# Fitting a minibinder to a DUF4351 domain-containing protein

The binder covers a patch of its target, a bacterial DUF4351 domain-containing protein, where helices and strands together present hydrophobic side chains, interspersed with polar and charged ones. The binder itself is a helical miniprotein of 77 residues.

Target sequence: MTLDPIIESGMTFGPYPEGHCFYIENSQTYQAIQSDMKMAEFLLLRDPNRSLIWIVEAKSSSPRPETQPNFDEFIQEICDKLTNALTLCIATCLKRHASTYDELPVFFQSLALEKTDFRLILVIQGHQDSWLPPLQDALKKALKPTVKIWKLSPTSVVVMNDKMARDIGLIQ

Starting binder: MSPEKRRRVNRSLSRMGAKYRRQIESLDAEGAAGYLKHLKVHTAVVHDLTAEEVDRLVAENGPARRLAELVERKARQ

Predicted complex (target, then binder):
């Protein structure tokens, strides 16, 4: 089985170690239910022993914050994508999608769900560094219910640009 | 935090602190503040640390602390 990189929003993600990446947006599990459901790109298992998962959405641009309602709709779209990816991933781990369960990467199948933690990440191509804090704040506010329900870390919502993503090895 | 994790966090902060300090020299106060915030958020996400832990780690890390001091100086101008 050959590991393929994920190309989204003009960025090349990975390739990642086998079993560590669930390309949920392109999964049969999502394809079977995708009408009326927005979905993040992929989930990446960062630390199998500690069960730390990054949920990643990729965008090539953002509306300016003062451009309403486009900005609010953009934020809500990303919020929905990240929340739905978390929910569907766990539903899949719980075997609620039995007919497609074997496409779940092997290390996701063995997660200790009660010890599993998440990061909700937006990578936005070409966004200036100083533009990221307001964007992250808006997304964090929209994701607050998800963060509270899942009892995630207060800093679980992260917005970075393609430069930061490349520096940490998330993209080529 | 394990000693090994603390060492990794401190190494990352030192490199980012030094890099950001150079990069914000030509930026205004607002741009410089953006860099500091991203350093803190990046550290928190990567290492699953609270904002308070990151602040202490930044203050205890020489290069990251110097970055934070420079951001403060630009804010006062």
């Amino acid at each position: 089985m050959t590991l393929d990189p994920i190309i989204e929003s003009g960025m090349t993600f990975g390739p990642y170690p086998e079993g560590h990446c669930f390309y949920i947006e392109n999964s049969q599990t999502y394809q079977a239910i995708q009408s009326d459901m927005k979905m993040a790109e992929f989930l990446l298992l960062r630390d199998p022993n500690r069960s730390l998962i990054w949920i990643v959405e990729a965008k090539s641009s953002s509306p300016r914050p003062e451009t309403q309602p486009n900005f609010d709709e953009f934020i809500q779209e990303i919020c929905d994508k990240l929340t739905n990816a978390l929910t569907l991933c766990i539903a899949t781990c719980l075997k609620r999608h039995a007919s497609t369960y074997d496409e779940l990467p092997v290390f996701f199948q063995s997660l200790a769900l009660e010890k599993t933690d998440f990061r909700l990440i937006l990578v936005i191509q070409g966004h200036q560094d100083s533009w990221l804090p307001p964007l992250q704040d808006a997304l964090k506010k929209a994701l607050k219910p998800t963060v509270k329900i899942w009892k995630l870390s207060p800093t679980s919502v992260v917005v970075m640009n393609d430069k930061m993503a490349r520096d940490i090895g998330l993209i080529q | 935090m394990s000693p090994e994790k603390r060492r990794r966090v401190n190494r990352s902060l030192s490199r980012m602190g030094a890099k950001y300090r150079r990069q914000i020299e030509s930026l205004d106060a607002e741009g410089a503040a953006g860099y500091l915030k991203h350093l803190k958020v990046h550290t928190a996400v990567v290492h699953d640390l609270t904002a308070e832990e990151v602040d202490r780690l930044v203050a205890e890390n020489g290069p990251a602390r110097r970055l934070a001091e420079l951001v403060e100086r630009k804010a006062r101008q």

At the start, the binder engages mainly through helix 2. Its H38 rests against target L132, P133 and M164, its V41 against target Q136 and V158, its H42 against target I168, and its V45 against target W54 and V158. In the following loop, binder D48 forms a salt bridge with target R119.

All structures and mutation effects here are inferred from computer predictions, not measured. Each trial mutates the parent, the best design so far, and is compared with it.

## Trial 1: Y35H

With Y35H, computed binding goes down. Binder Y35, on helix 2, only grazes target D129, and histidine offers a smaller, more polar ring. The variant cannot be placed reliably on the target, so the cause is uncertain. The parent stays.

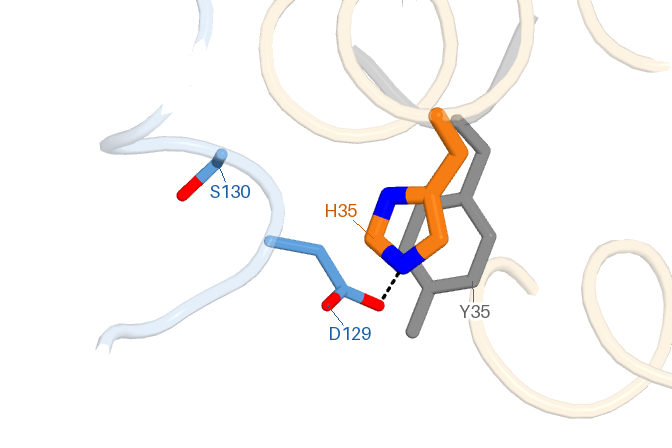
Y35H near target D129 and S130, with the old side chain gray, the new one orange and target residues blue. Each close-up shows one of several predicted models, with close polar atoms joined by dashes; some don't hold up in repeat predictions, and the text doesn't count them.

## Trial 2: Y35W+K37R+H42W

Y35W+K37R+H42W is predicted to destabilize the complex and is dropped. In the parent, K37 brushes target Q136 and D137, while H42 lies against target I168. All three side chains grow, which might crowd the interface, but no dependable pose emerges to show which is responsible.

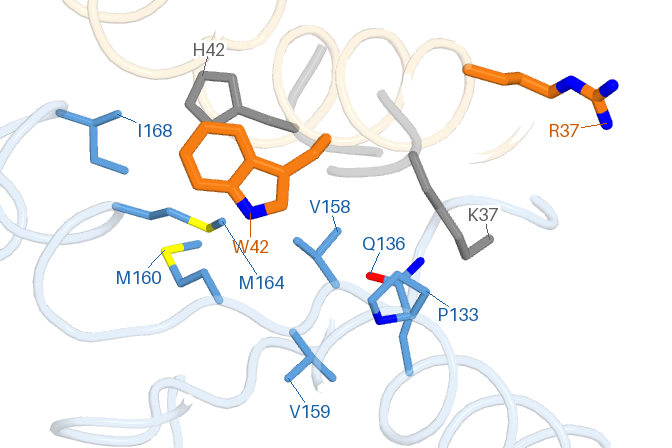
H42W and K37R with target P133, Q136, M164 and I168.

## Trial 3: E30K+G31L+V45Y

Predicted affinity decreases sharply with E30K+G31L+V45Y. Binder E30 has no stable partner, G31 skims target S130, and V45 sits against target W54 and V158. Tyrosine may be too large for that hydrophobic spot, though the other mutations and an unresolved pose leave this open. The parent is kept.

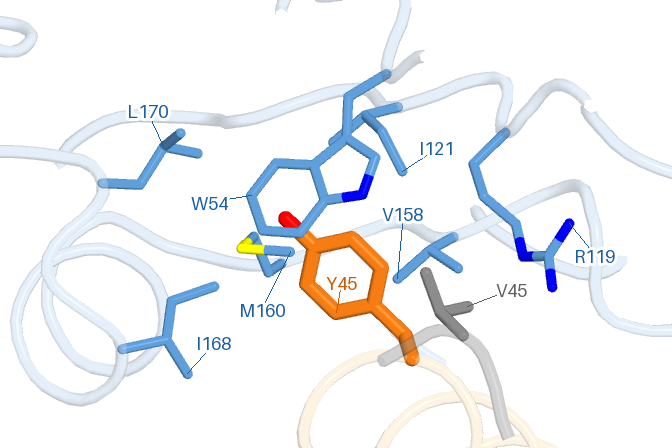
V45Y among target W54, R119, I121 and V158.

## Trial 4: H38R+D48E+L49I

H38R+D48E+L49I sends computed binding far down and is discarded. Arginine puts a charge where binder H38 met the nonpolar target residues L132, P133 and M164, a plausible mismatch. Glutamate lengthens the side chain paired with target R119, while binder L49 had no lasting contact. With no reliable pose, these effects cannot be separated.

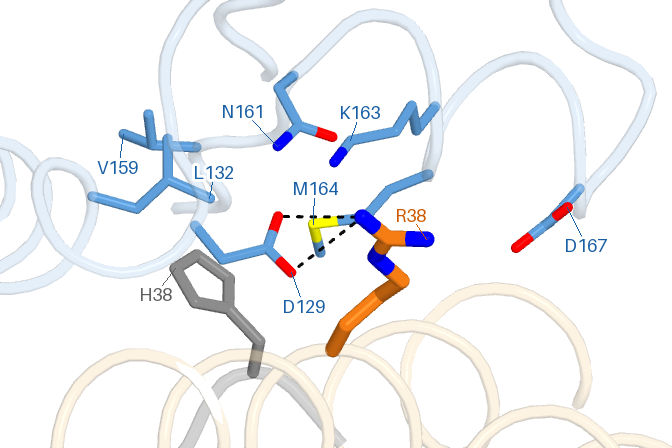
H38R with target D129, L132, M164 and D167.

## Trial 5: K37M+V46E+L49S

For K37M+V46E+L49S, predicted affinity decreases, so the parent stands. The binder loses a positive charge near target D137, gains a negative one where V46 lightly touched target W54, and gives up a loop leucine. Either charge change could matter, but the variant's placement is uncertain.

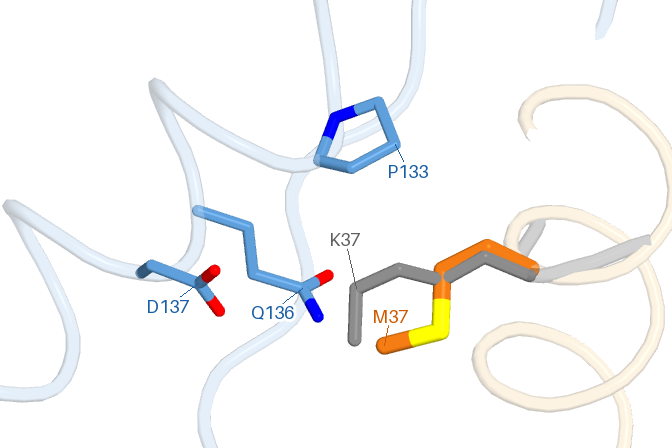
K37M, laid onto the parent's pose, beside target P133, Q136 and D137.

## Trial 6: Y35W+H38F+H42W

Y35W+H38F+H42W is predicted to stabilize the complex greatly and becomes the parent. Where binder Y35 only grazed target D129, W35 lies across D129, S130 and P133. Binder F38 keeps the histidine's partners and adds target Q136, and W42 reaches target M164 as well as I168. The pose shifts, bringing binder Y20 onto target D129 and binder V41 onto target T155.

Larger, less polar rings probably bury this surface more fully. Both tryptophans also appeared in trial 2, so their value seems to depend on context: having F38, avoiding R37, or both.

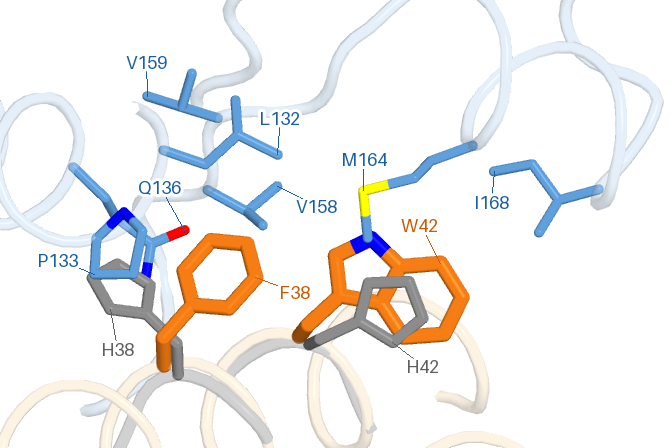
H38F and H42W with target L132, P133, M164 and I168, the earlier binder laid onto the variant's pose.

## Trial 7: Q23R

Computed binding goes down steeply with Q23R, which is not kept. Binder Q23, on helix 1, makes only glancing contact with target S130, and the variant has no trustworthy pose. The longer arginine may be hard to accommodate, but so light a contact does not explain so large a loss.

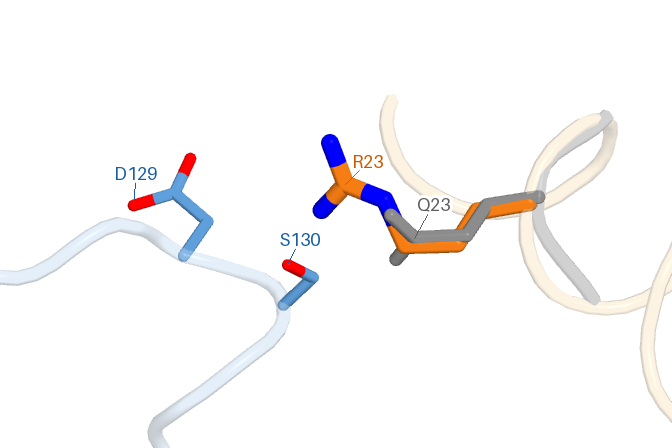
Q23R, laid onto the parent's pose, near target D129 and S130.

## Trial 8: V41Y+A44L+V46W

V41Y+A44L+V46W greatly decreases predicted affinity and is set aside. Binder V41 and A44 both rest on target T155, and binder V46 on target I168. Enlarging all three may hold helix 2 away from the surface, although no clear pose confirms this.

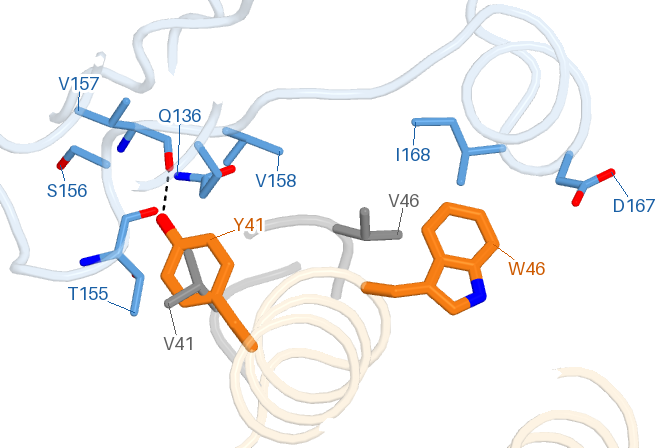
V41Y and V46W with target T155, V158, D167 and I168.

## Trial 9: W35F+F38A+V46E

The prediction for W35F+F38A+V46E is a strongly destabilized complex, leaving the parent in place. Binder W35 and F38 both cover target P133 and its neighbors, so shrinking them probably removes packing. Binder E46 also brings a charge to the contact with target I168, near the acidic D167. The pose is unresolved, and any of the three could contribute.

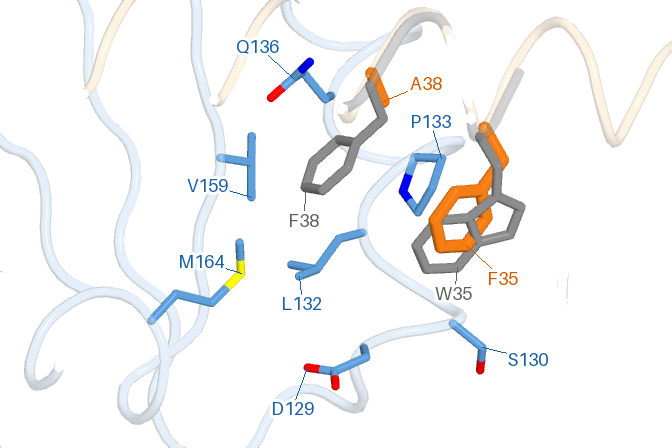
F38A and W35F, laid onto the parent's pose, with target D129, L132, P133 and M164.

## Trial 10: L49K

With L49K, predicted affinity decreases markedly, and the leucine is retained. This binder loop residue has no persistent target contact in the parent, and the variant cannot be positioned with confidence. The contacts do not explain the result.

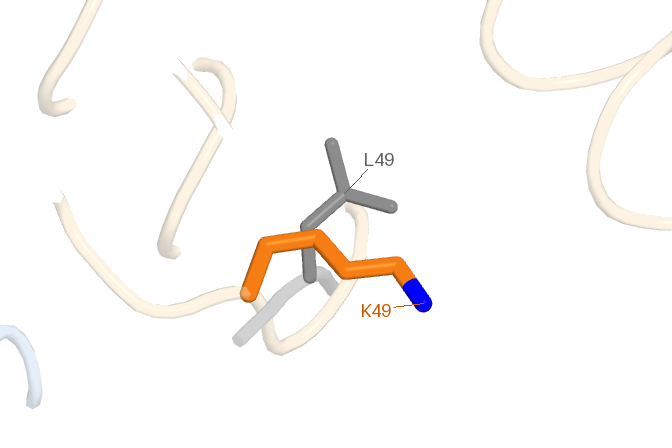
L49K, with no target residue close enough to draw.

## Trial 11: D48W

D48W is predicted to destabilize the complex and is not carried forward. Binder D48 touches target L52 and pairs with target R119. Tryptophan keeps the L52 contact and adds target R46 and D47, but cannot form the salt bridge. The added packing apparently fails to repay the lost charge pair.

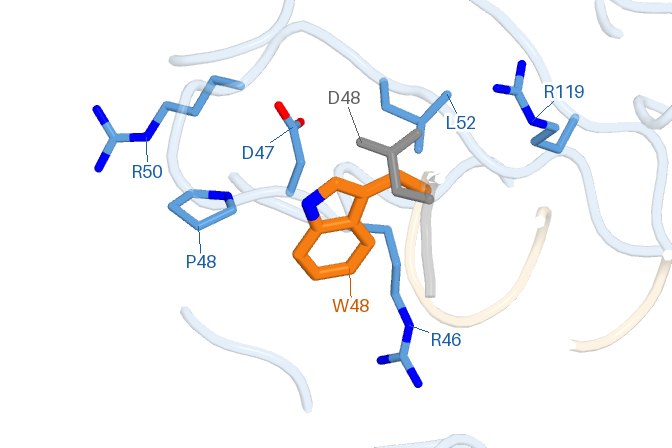
D48W among target R46, D47, L52 and R119.

## Trial 12: F38Y+W42I+A44K

Computed binding goes down for F38Y+W42I+A44K, and the parent remains. Binder Y38 keeps the phenylalanine's contacts and hydrogen-bonds to the backbone of target V159. Binder K44 still rests on target T155 and hydrogen-bonds to it and to S153. Elsewhere, binder K19 pairs with target D167, and binder Y20 meets target M164.

However, binder I42 merely skims target Q136, V158 and V159, whereas W42 covered target M164 and I168. That loss may outweigh the new polar bonds, which must compete with water, but no mutation is isolated here.

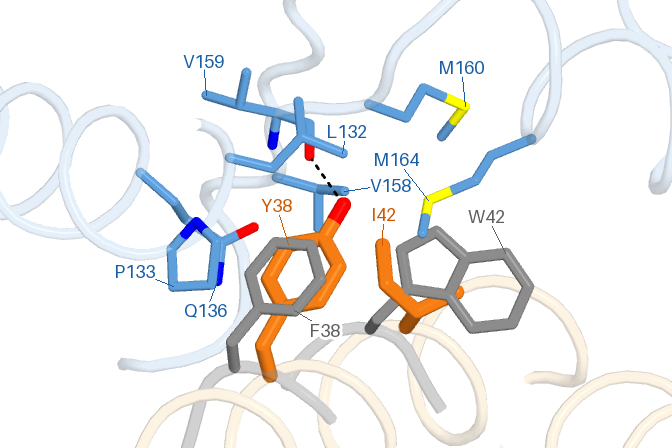
F38Y and W42I with target P133, Q136, V159 and M164.

## Trial 13: M16R+K37R+V46K

M16R+K37R+V46K brings a large decrease in predicted affinity and is dropped. In the parent, M16 brushes target M164, K37 lies near the like-charged target K140, and V46 rests on target I168. Two nonpolar residues become positive while the possible repulsion at binder position 37 persists. No reliable pose shows which matters most.

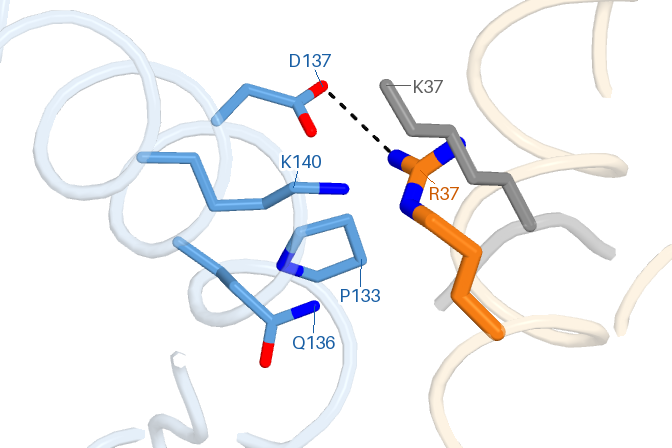
K37R near target Q136, D137 and K140.

## Trial 14: Q23D+V45A+L49Y

Q23D+V45A+L49Y leaves computed binding about the same, so the parent is kept. Binder D23 loses the faint contact with target S130, A45 only grazes target W54, R119 and V158 where valine packed, and both A45 and Y49 brush target T155. Binder K37 no longer sits close to target K140. Small gains and losses may cancel.

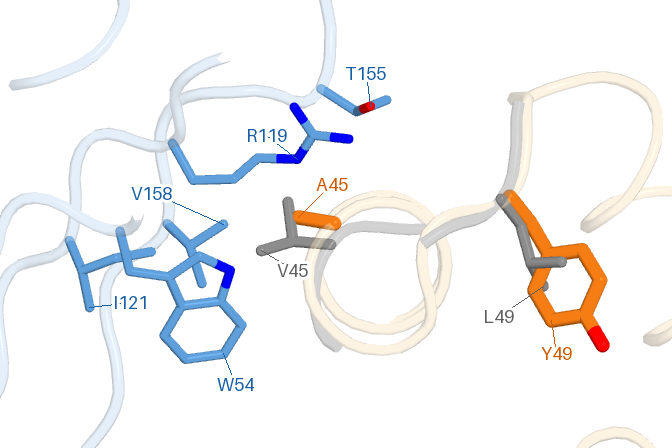
V45A and L49Y with target W54, R119, T155 and V158.

## Trial 15: E69R

Predicted affinity increases with E69R, which joins the parent. Neither glutamate nor arginine at this position on binder helix 4 makes lasting contact with the target, so contacts do not explain the gain. An effect on the binder's overall charge or fold is possible.

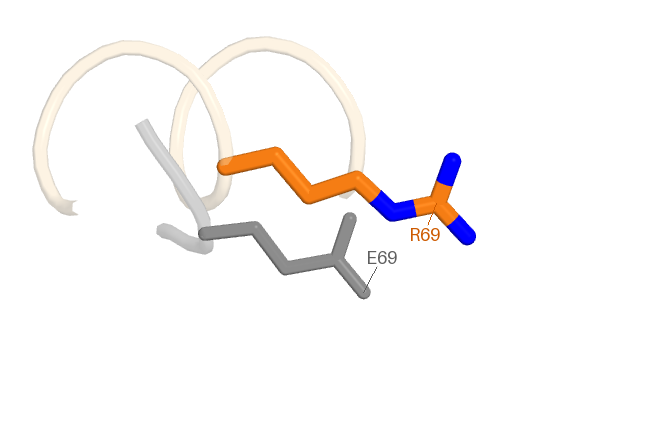
E69R, with no target residue near enough to show.

## Trial 16: V46K

With V46K, computed binding goes up, and the mutation is kept. Lysine preserves valine's contact with target I168 and adds a salt bridge to target D167. Its hydrocarbon stem and charged tip seem suited to these neighboring nonpolar and acidic residues. Binder K37 also ends up clear of target K140, while binder D48 loses its contact with target L52.

V46K was part of trial 13, so that loss probably involves M16R or K37R, although the parent then lacked R69.

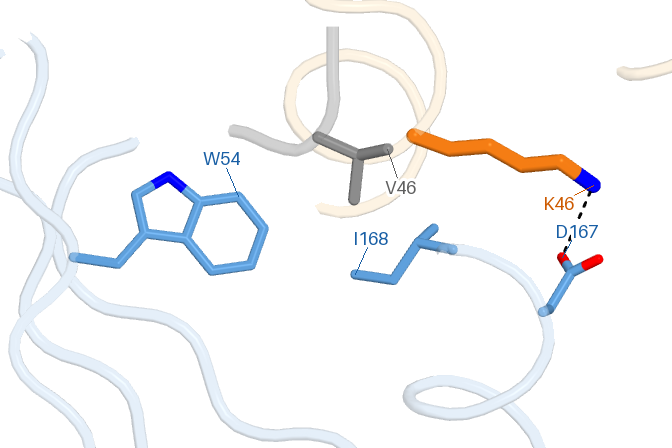
V46K with target W54, D167 and I168.

## The resulting design

The best design carries Y35W+H38F+H42W+V46K+E69R. Its predicted binding is far stronger than that of the start, and its interface is modelled with confidence.

Final binder: MSPEKRRRVNRSLSRMGAKYRRQIESLDAEGAAGWLKFLKVWTAVKHDLTAEEVDRLVAENGPARRLARLVERKARQ

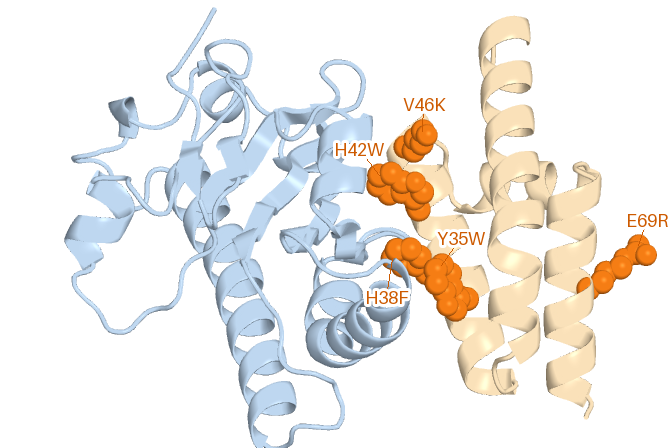
The final complex, with the target pale blue, the binder pale orange and side chains that differ from the start as orange spheres.

## What this target wants

The predictions favor an aromatic face on binder helix 2, supported as a set: W35 over target D129, S130 and P133; F38 against target L132, P133, Q136 and M164; and W42 on target M160, M164 and I168. They also favor compact side chains alongside, with binder V41 and A44 on target T155 and binder V45 on target W54, R119 and V158.

Charges seem to help where they find partners. Binder K46 pairs with target D167, and binder D48 with a target arginine, R119 earlier and R50 in the final model. Binder R69 is favored for unclear reasons.

The predictions argue against Q23R, D48W and L49K, each tested alone. More tentatively, since these changes came in combinations, they disfavor shrinking the aromatic face, adding bulk at binder positions 41, 44 and 45, and placing arginine at 38 or glutamate at 46.